Interviewer: The target is a DsrE family protein from a Xanthomonadales bacterium.

Target sequence: MKALIFVTENHLSANVQWQYDRVMALLSYDYDVSLVFMNEGVSQLQSKMWNILGLMEVNQVYVFESGNELNTRLEYEVITISEIKELIAQVDIVI

Starting antibody Fv: VH: DVQLQESGPSLVKPSQTLSLTCSVTGDSFTSNYVSWIRKFPGNRLEYMGFVSYFGSTNYNPSLKSRISITRDTSKNQYYLDLNSVTTEDTATYYCANRGLSYWGQGTLVTVSA VL: DIVLTQSPATLSVTPGNSVSLSCRASQSIYIDLHWYQQKSHESPRLLIKYASILVSGIPSRFSGSGSGTDFTLSINSVETEDFGMYFCQQSYNKPYTFGGGTKLEIK

The two are predicted to dock like this:
């Protein structure tokens, strides 16, 4: 099953741990997971909290309309709104 | 699971463009990225570059002026073009997924007059 | 470019004995080091990812260790199907690079 996760909140937000635990659970059930970082959620990518994704071979990491190169060890692809719509059309669940 | 298979000519003349196709099967985000790797005579491996589903590329700087990697999303095919080849480009060419955990069988390309 | 130096270039071993293959990086690559086996006329086969994680379906006689610049692939009780080329590859920085390989051959 394919899941698309939108990461939109700052790394200090109360919801961050819940979302992180949810993603880890999906990966443990062999979901094919993609993440889109946008808005203040980009701070989560730069805070290194998602670095474990590299070890778990989660290579579908996207950043919405970032103009600047981000300070992260994760490889990511910058995408547009039309490309987000295309990802949504491919997945079984959106979180 | 993902399966990859290379296809294209086995002989190319110097100064021409080497063009190869990677056909990918499997319904996985793993198939959204394809890498090209080549193995020279003498067992040296070179990572050439990749292309993503949305067309983002990264090329080995040693090839950047000559290499193009593209995708046709309607065919789930990935293309390698290497311009202005010389005999030094004689190698076995592989396509693989981004994590290099699935590889095609490889295709030998000889560059000779 | 990050250079990976594999040693020895050739390693002769009698089946049943154990071996260790070395890969050294020209700078720290953390644990972003992967090991491949390639037999004659075959495609490379991923054995170990991220220095020490055994790939599903690979025999448990294969193991990996190391971090930073110094990495080891170990094969306990070498079997006849294990002979061939072994390559390390780093994914720490672009471009990704491979080591020059170690040939494992029968003694």
């Amino acid at each position: 099953m394919k899941a698309l996760i939108f990461v939109t909140e700052n790394h200090l937000s109360a919801n961050v741990q819940w979302q992180y635990d949810r993603v880890m659970a999906l990966l443990s059930y062999d979901y094919d997971v993609s993440l889109v970082f946008m808005n203040e959620g980009v701070s989560q990518l730069q805070s290194k909290m998602w670095n474990i994704l590299g070890l778990m071979e989660v290579n579908q990491v996207y950043v919405f309309e970032s103009g600047n190169e981000l300070n992260t060890r994760l490889e990511y692809e910058v995408i547009t709104i039309s490309e987000i719509k295309e990802l949504i059309a491919q997945v079984d669940i959106v979180i | 699971d993902v399966q990859l298979q290379e296809s294209g000519p086995s002989l190319v003349k110097p100064s021409q463009t080497l063009s190869l196709t990677c056909s990918v099967t499997g319904d996985s985000f793993t198939s959204n990225y394809v890498s090209w790797i080549r193995k020279f005579p003498g067992n040296r491996l070179e990572y050439m570059g990749f292309v993503s589903y949305f067309g983002s590329t990264n090329y080995n700087p040693s090839l950047k002026s000559r290499i193009s990697i593209t995708r046709d999303t309607s065919k789930n095919q990935y293309y390698l073009d290497l311009n202005s080849v010389t005999t030094e480009d004689t190698a076995t060419y592989y396509c693989a997924n981004r994590g290099l955990s699935y590889w095609g069988q490889g295709t030998l390309v000889t560059v000779s007059a | 470019d990050i250079v990976l130096t594999q040693s020895p270039a050739t390693l002769s071993v009698t089946p049943g004995n154990s071996v260790s293959l070395s890969c050294r990086a020209s700078q720290s690559i953390y644990i972003d080091l992967h090991w491949y086996q390639q037999k004659s006329h075959e495609s490379p086969r991923l054995l170990i990812k991220y220095a020490s994680i055994l790939v599903s379906g690979i025999p448990s006689r294969f193991s990996g260790s190391g971090s930073g610049t110094d990495f080891t692939l170990s094969i306990n009780s070498v079997e006849t199907e294990d002979f061939g080329m072994y390559f390390c590859q780093q994914s720490y920085n672009k471009p990704y690079t491979f080591g020059g390989g170690t040939k494992l051959e029968i003694k």

Designer: Every structure and outcome here is computed by a prediction model, and no binding has been measured.

Interviewer: With the heavy chain (HC), light chain (LC) and target each numbered sequentially, the first swap is LC Lys49 to Glu. What does this framework lysine touch, and what happens?

Designer: Its contacts are unknown, because the starting antibody has no reliable placement on the target. Predicted affinity decreases. The variant cannot be placed either, so no contact explains the drop, and Lys49 stays.

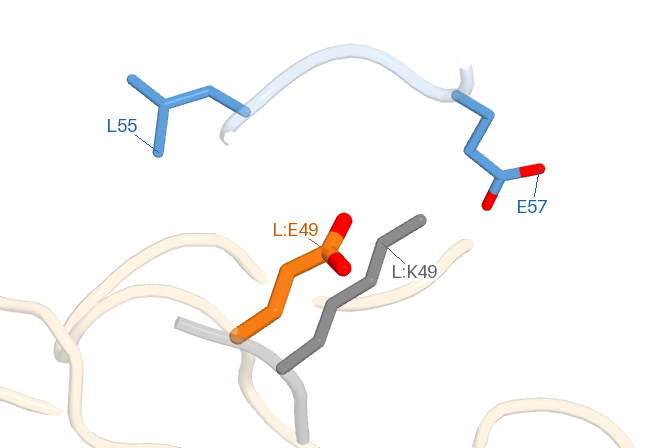
LC Lys49 to Glu near target Leu55 and Glu57, with the old side chain gray, the new one orange and target residues blue. Only one of the repeated predictions is pictured each time, with dashes for its possible hydrogen bonds; a bond that most other predictions lack is treated as absent in the text.

Interviewer: What about HC Tyr33 to Phe in CDR-H1, with HC Ser52 to Thr and Ser56 to Arg in CDR-H2?

Designer: Again, the old contacts are unknown. Predicted affinity increases greatly, and this becomes the parent sequence. In the pose that emerges, HC Arg56 lies against target Glu77, forms salt bridges with it and Glu83, and hydrogen-bonds to the Val78 backbone. HC Thr52 touches and hydrogen-bonds to Glu77 too, while HC Phe33 has no consistent partner. A positive charge plausibly suits this acidic patch, though the round cannot separate the swaps.

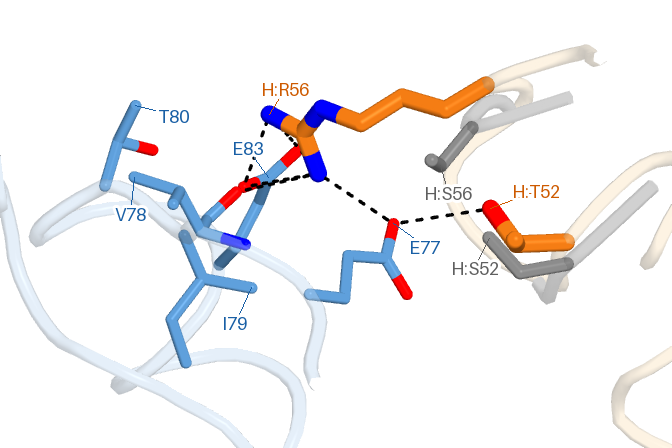
HC Ser56 to Arg and Ser52 to Thr, with target Glu77, Val78 and Glu83.

Interviewer: Next is HC Phe54 to Arg, also in CDR-H2.

Designer: The ring nestles among target Tyr62, Ile79, Glu83, Glu86 and Leu87. The swap brings a large decrease in predicted affinity, and the pose becomes uncertain. Despite its glutamates, this site seems to need a nonpolar ring against the tyrosine, isoleucine and leucine. Phe54 stays.

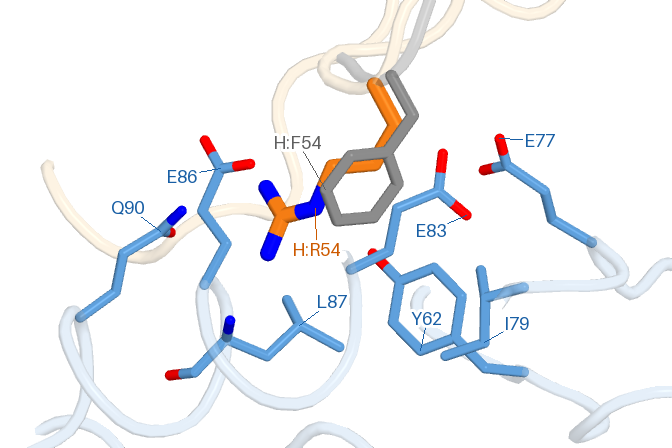
HC Phe54 to Arg, laid onto the earlier pose among target Tyr62, Ile79, Glu83 and Leu87.

Interviewer: And LC Tyr30 to Glu, in CDR-L1?

Designer: The tyrosine rests against target Arg73. Predicted affinity is essentially unchanged. Glutamate forms a salt bridge with that arginine, perhaps trading ring packing for a charge pair of similar worth. The parent sequence keeps tyrosine.

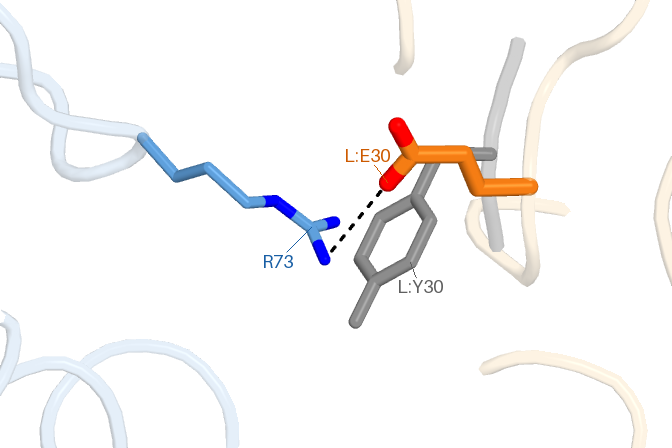
LC Tyr30 to Glu beside target Arg73.

Interviewer: What does HC Val34 to Thr do?

Designer: This CDR-H1 valine makes no lasting contact with the target. Predicted affinity increases, and the swap is carried forward. Threonine has no steady partner either, but HC Asn32 now meets target Asn59, and HC Phe33 settles against target Glu75 and Tyr76. Meanwhile, HC Asp27 loses its salt bridge to target Lys2, and HC Arg98 loosens from Asn59. The effect may be indirect, through the way the loop sits.

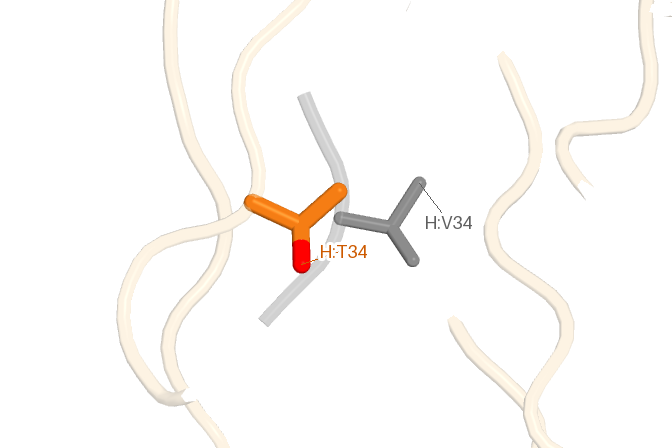
HC Val34 to Thr, with no target residue close enough to draw.

Interviewer: The next round changes HC Arg56 to Asn.

Designer: Arginine pairs with target Glu77 and Glu83 and bonds to the Val78 backbone. Without it, predicted affinity decreases sharply. Asparagine still touches Glu77 and hydrogen-bonds to it, but it is neutral and probably too short to span the patch. The swap is dropped.

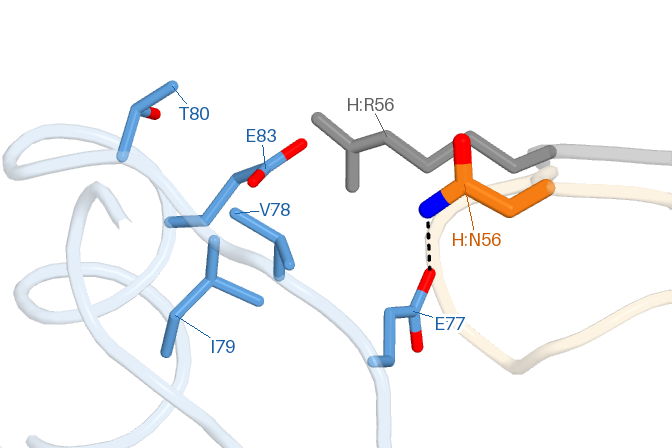
HC Arg56 to Asn, with target Glu77, Val78 and Glu83.

Interviewer: How about HC Arg56 to Thr?

Designer: The same salt bridges and backbone bond are at stake. There is another large decrease in predicted affinity, this time without a dependable pose. A small hydroxyl side chain presumably replaces neither the charge nor the reach, so arginine remains.

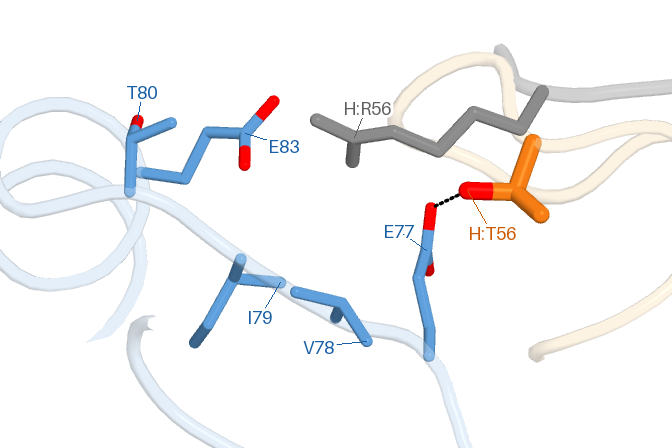
HC Arg56 to Thr near target Glu77, Val78 and Glu83.

Interviewer: Now HC Phe54 to Trp, Arg56 to Ser and Arg98 to Lys come together.

Designer: HC Phe54 fills its site around target Tyr62, Ile79 and Leu87, with its backbone bonded to Glu77. HC Arg56 spans the acidic patch, and HC Arg98, in CDR-H3, only grazes target Glu57 and Asn59. Predicted affinity decreases greatly, and none is kept. No clear pose remains. Losing Arg56 could be enough, judging by the earlier rounds, so the other swaps cannot be assessed individually.

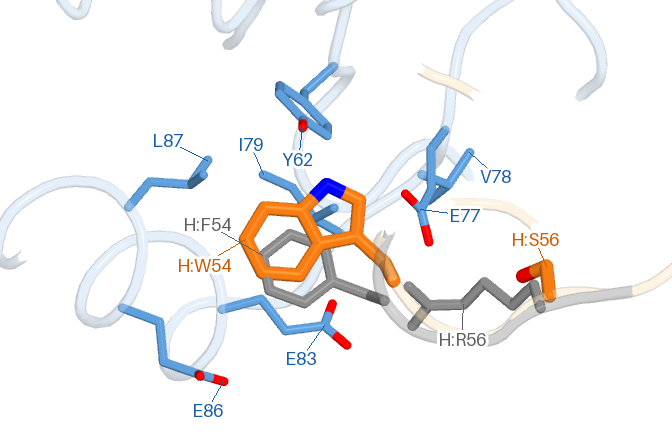
HC Phe54 to Trp and Arg56 to Ser, laid onto the earlier pose near target Tyr62, Glu77, Ile79 and Glu83.

Interviewer: What follows from HC Thr52 to Ile?

Designer: Threonine sits against target Glu77 and hydrogen-bonds to it. Predicted affinity decreases steeply, and the antibody can no longer be placed with confidence. Isoleucine is similarly branched but larger and lacks the hydroxyl, so it may crowd the carboxylate while offering it no bond. Thr52 stays.

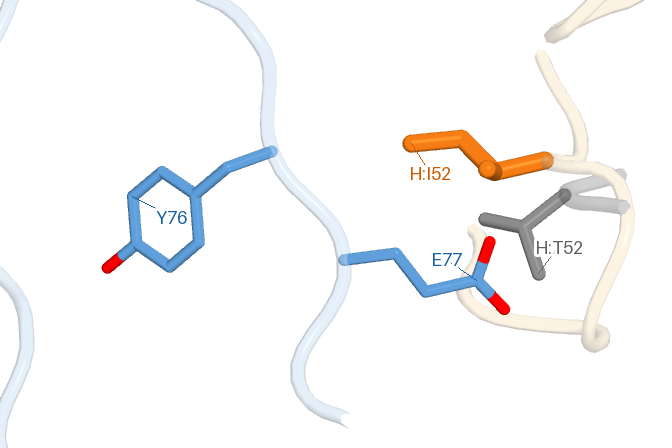
HC Thr52 to Ile beside target Tyr76 and Glu77.

Interviewer: Back in the framework, what about LC Lys49 to Gln?

Designer: In the current parent sequence, lysine leans on target Leu55 and hydrogen-bonds to its backbone. Predicted affinity increases, so glutamine is adopted. It keeps the packing without the bond. Elsewhere, HC Asp27 regains target Lys2, HC Phe29 meets target Gln90 and HC Thr30 meets target Asp32, while LC Tyr30 slips from target Arg73. A small shift of the whole antibody may be responsible. Simply removing the positive charge is a doubtful explanation, since glutamate here sets the starting design back.

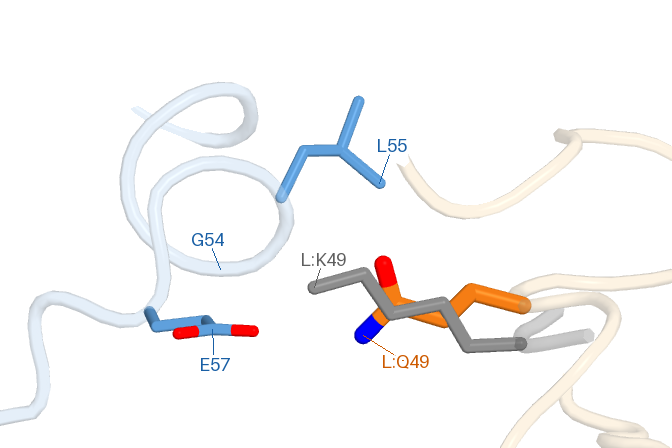
LC Lys49 to Gln, with target Gly54, Leu55 and Glu57.

Interviewer: And HC Arg56 to Ile?

Designer: Arginine still engages target Glu77, Val78 and Glu83. Predicted affinity decreases by a wide margin, and the swap is discarded. The antibody takes a different pose, with the new isoleucine against target Ile52. A nonpolar side chain probably cannot hold the loop on the acidic patch.

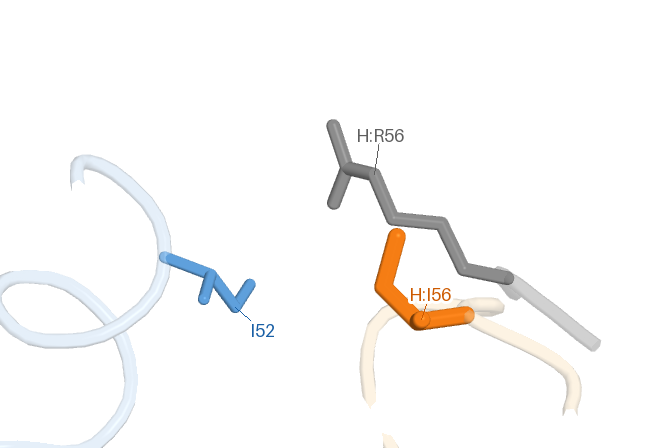
HC Arg56 to Ile near target Ile52, with the old binder laid onto the new pose.

Interviewer: This round combines HC Thr30 to Leu, in CDR-H1, with LC Tyr30 to Glu.

Designer: The threonine touches target Asp32, and the tyrosine now just brushes target Arg73. Predicted affinity increases, and both swaps enter the parent sequence. HC Leu30 rests on target Gln90, and LC Glu30 forms a salt bridge with Arg73. HC Ser28 gains a hydrogen bond to target Asp32, the HC Asn32 backbone bonds to target Asn59, and HC Phe33 reaches target Glu77. In exchange, HC Asp27 loses target Lys2, and HC Phe29 leaves target Asp32 and Val91. Leucine may reseat the loop, but the credit is uncertain, because glutamate's neutral result on its own comes from a different parent sequence.

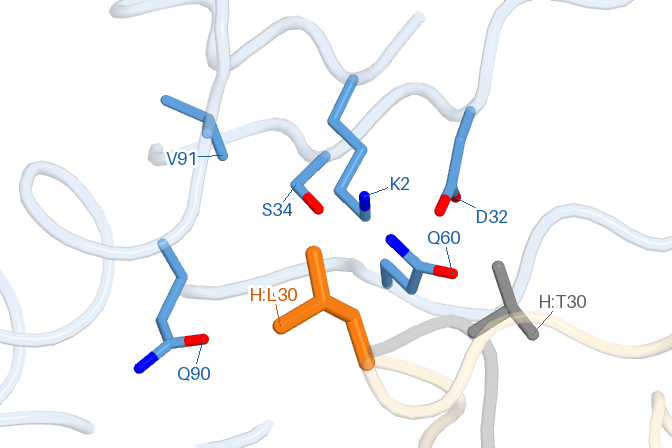
HC Thr30 to Leu among target Lys2, Asp32, Gln90 and Val91.

Interviewer: What of HC Ser28 to Thr, HC Gly55 to Ala and LC Ile31 to Trp?

Designer: The CDR-H1 serine bonds to target Asp32, the CDR-H2 glycine skims target Glu77, and the CDR-L1 isoleucine contacts target Arg73. Predicted affinity decreases, so the parent sequence stands. Each replacement keeps its predecessor's contact. HC Ser101 gains a hydrogen bond to target Glu57, but HC Arg98 loses its hold there, and HC Phe33 leaves Glu77. Added bulk may disturb the fit, though no single swap can be blamed.

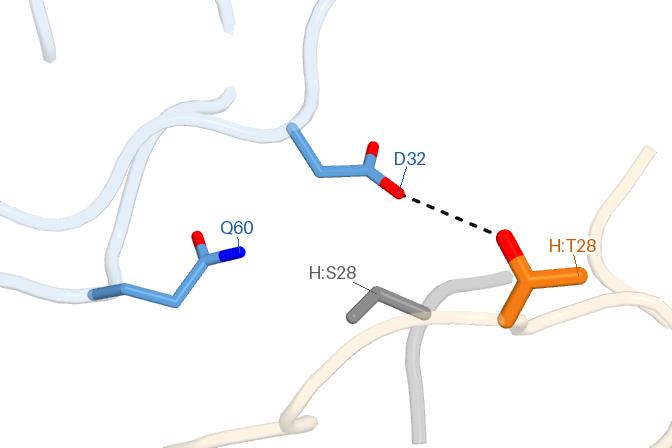
HC Ser28 to Thr beside target Asp32 and Gln60.

Interviewer: How does HC Asn32 to Ser fare?

Designer: This CDR-H1 asparagine lies against target Asn59, bonds to it through its own backbone, and also hydrogen-bonds to target Glu77. Predicted affinity decreases greatly. Serine makes only glancing contact with target Asn59, Gln60 and Tyr62, and HC Ser28, Phe29 and Leu30 lose contacts too. Asparagine's longer reach and amide likely steady the whole loop, and it stays.

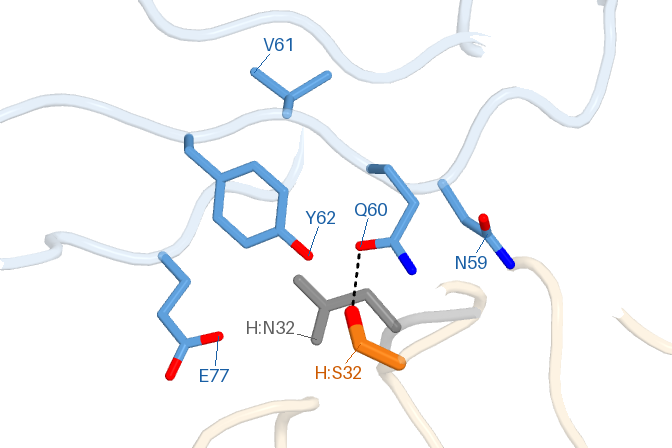
HC Asn32 to Ser, with target Asn59, Gln60, Tyr62 and Glu77.

Interviewer: And HC Thr52 to Ser, restoring the starting residue?

Designer: Threonine provides packing and a hydrogen bond at target Glu77. Predicted affinity decreases, so it is retained. Serine preserves both interactions, and HC Asn32 gains a bond to the target Asn59 backbone, but HC Ser28 loses target Asp32 and HC Leu30 loses target Gln90. The local contacts do not explain the drop, though threonine's methyl may help position the loops.

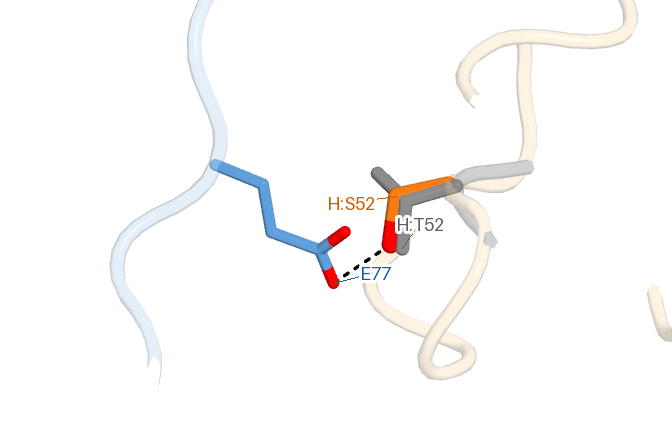
HC Thr52 to Ser beside target Glu77.

Interviewer: What happens with HC Ser28 to Arg and Phe54 to Tyr?

Designer: Serine bonds to target Asp32, while phenylalanine contacts target Tyr62, Glu77, Ile79, Glu83, Glu86 and Leu87. The result is a large decrease in predicted affinity, and neither swap is kept. HC Arg28 forms a salt bridge with Asp32. HC Tyr54 adds a bond to the Glu83 backbone but loses Glu86, and HC Leu30 trades target Gln90 for a backbone bond to target Gln60. Burying a hydroxyl or accommodating arginine may cost more than the new bonds return.

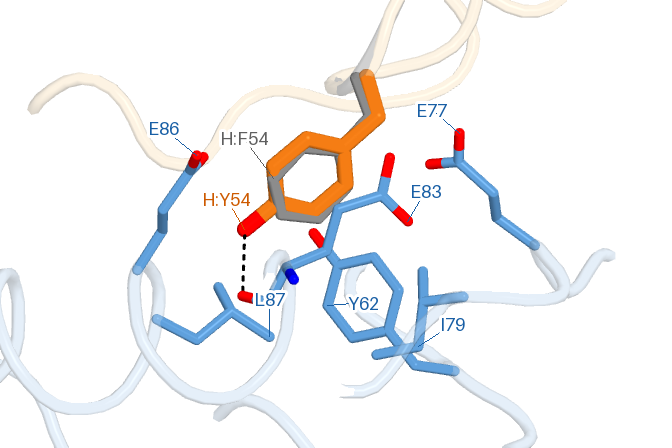
HC Phe54 to Tyr among target Tyr62, Ile79, Glu83, Glu86 and Leu87.

Interviewer: Which design is best overall?

Designer: It carries HC Thr30 to Leu, Tyr33 to Phe, Val34 to Thr, Ser52 to Thr and Ser56 to Arg, plus LC Tyr30 to Glu and Lys49 to Gln. Its predicted affinity is far above the start's, and its interface is modelled with confidence.

Final sequence: VH: DVQLQESGPSLVKPSQTLSLTCSVTGDSFLSNFTSWIRKFPGNRLEYMGFVTYFGRTNYNPSLKSRISITRDTSKNQYYLDLNSVTTEDTATYYCANRGLSYWGQGTLVTVSA VL: DIVLTQSPATLSVTPGNSVSLSCRASQSIEIDLHWYQQKSHESPRLLIQYASILVSGIPSRFSGSGSGTDFTLSINSVETEDFGMYFCQQSYNKPYTFGGGTKLEIK

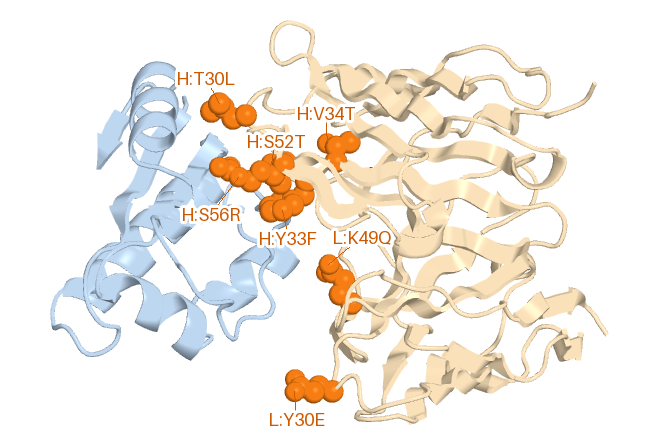
The whole final complex, with the target pale blue, the binder pale orange and side chains that differ from the start as orange spheres.

Interviewer: What does this target want from a binder?

Designer: The predictions favor an interface centered on target Glu77. That means a long, positive arginine at HC 56 that also reaches Glu83, a small hydroxyl side chain at HC 52, preferably threonine, and asparagine at HC 32 linking Glu77 with target Asn59. Phenylalanine at HC 54 covers the nonpolar patch of target Tyr62, Ile79 and Leu87.

Around that core, they favor threonine at HC 34, glutamine at LC 49 against target Leu55, and HC Leu30 together with LC Glu30, facing target Gln90 and Arg73 respectively. They argue against short or uncharged residues at HC 56, nonpolar bulk at HC 52, a positive charge at HC 54 and shortening HC 32. An added salt bridge does not by itself ensure higher predicted affinity.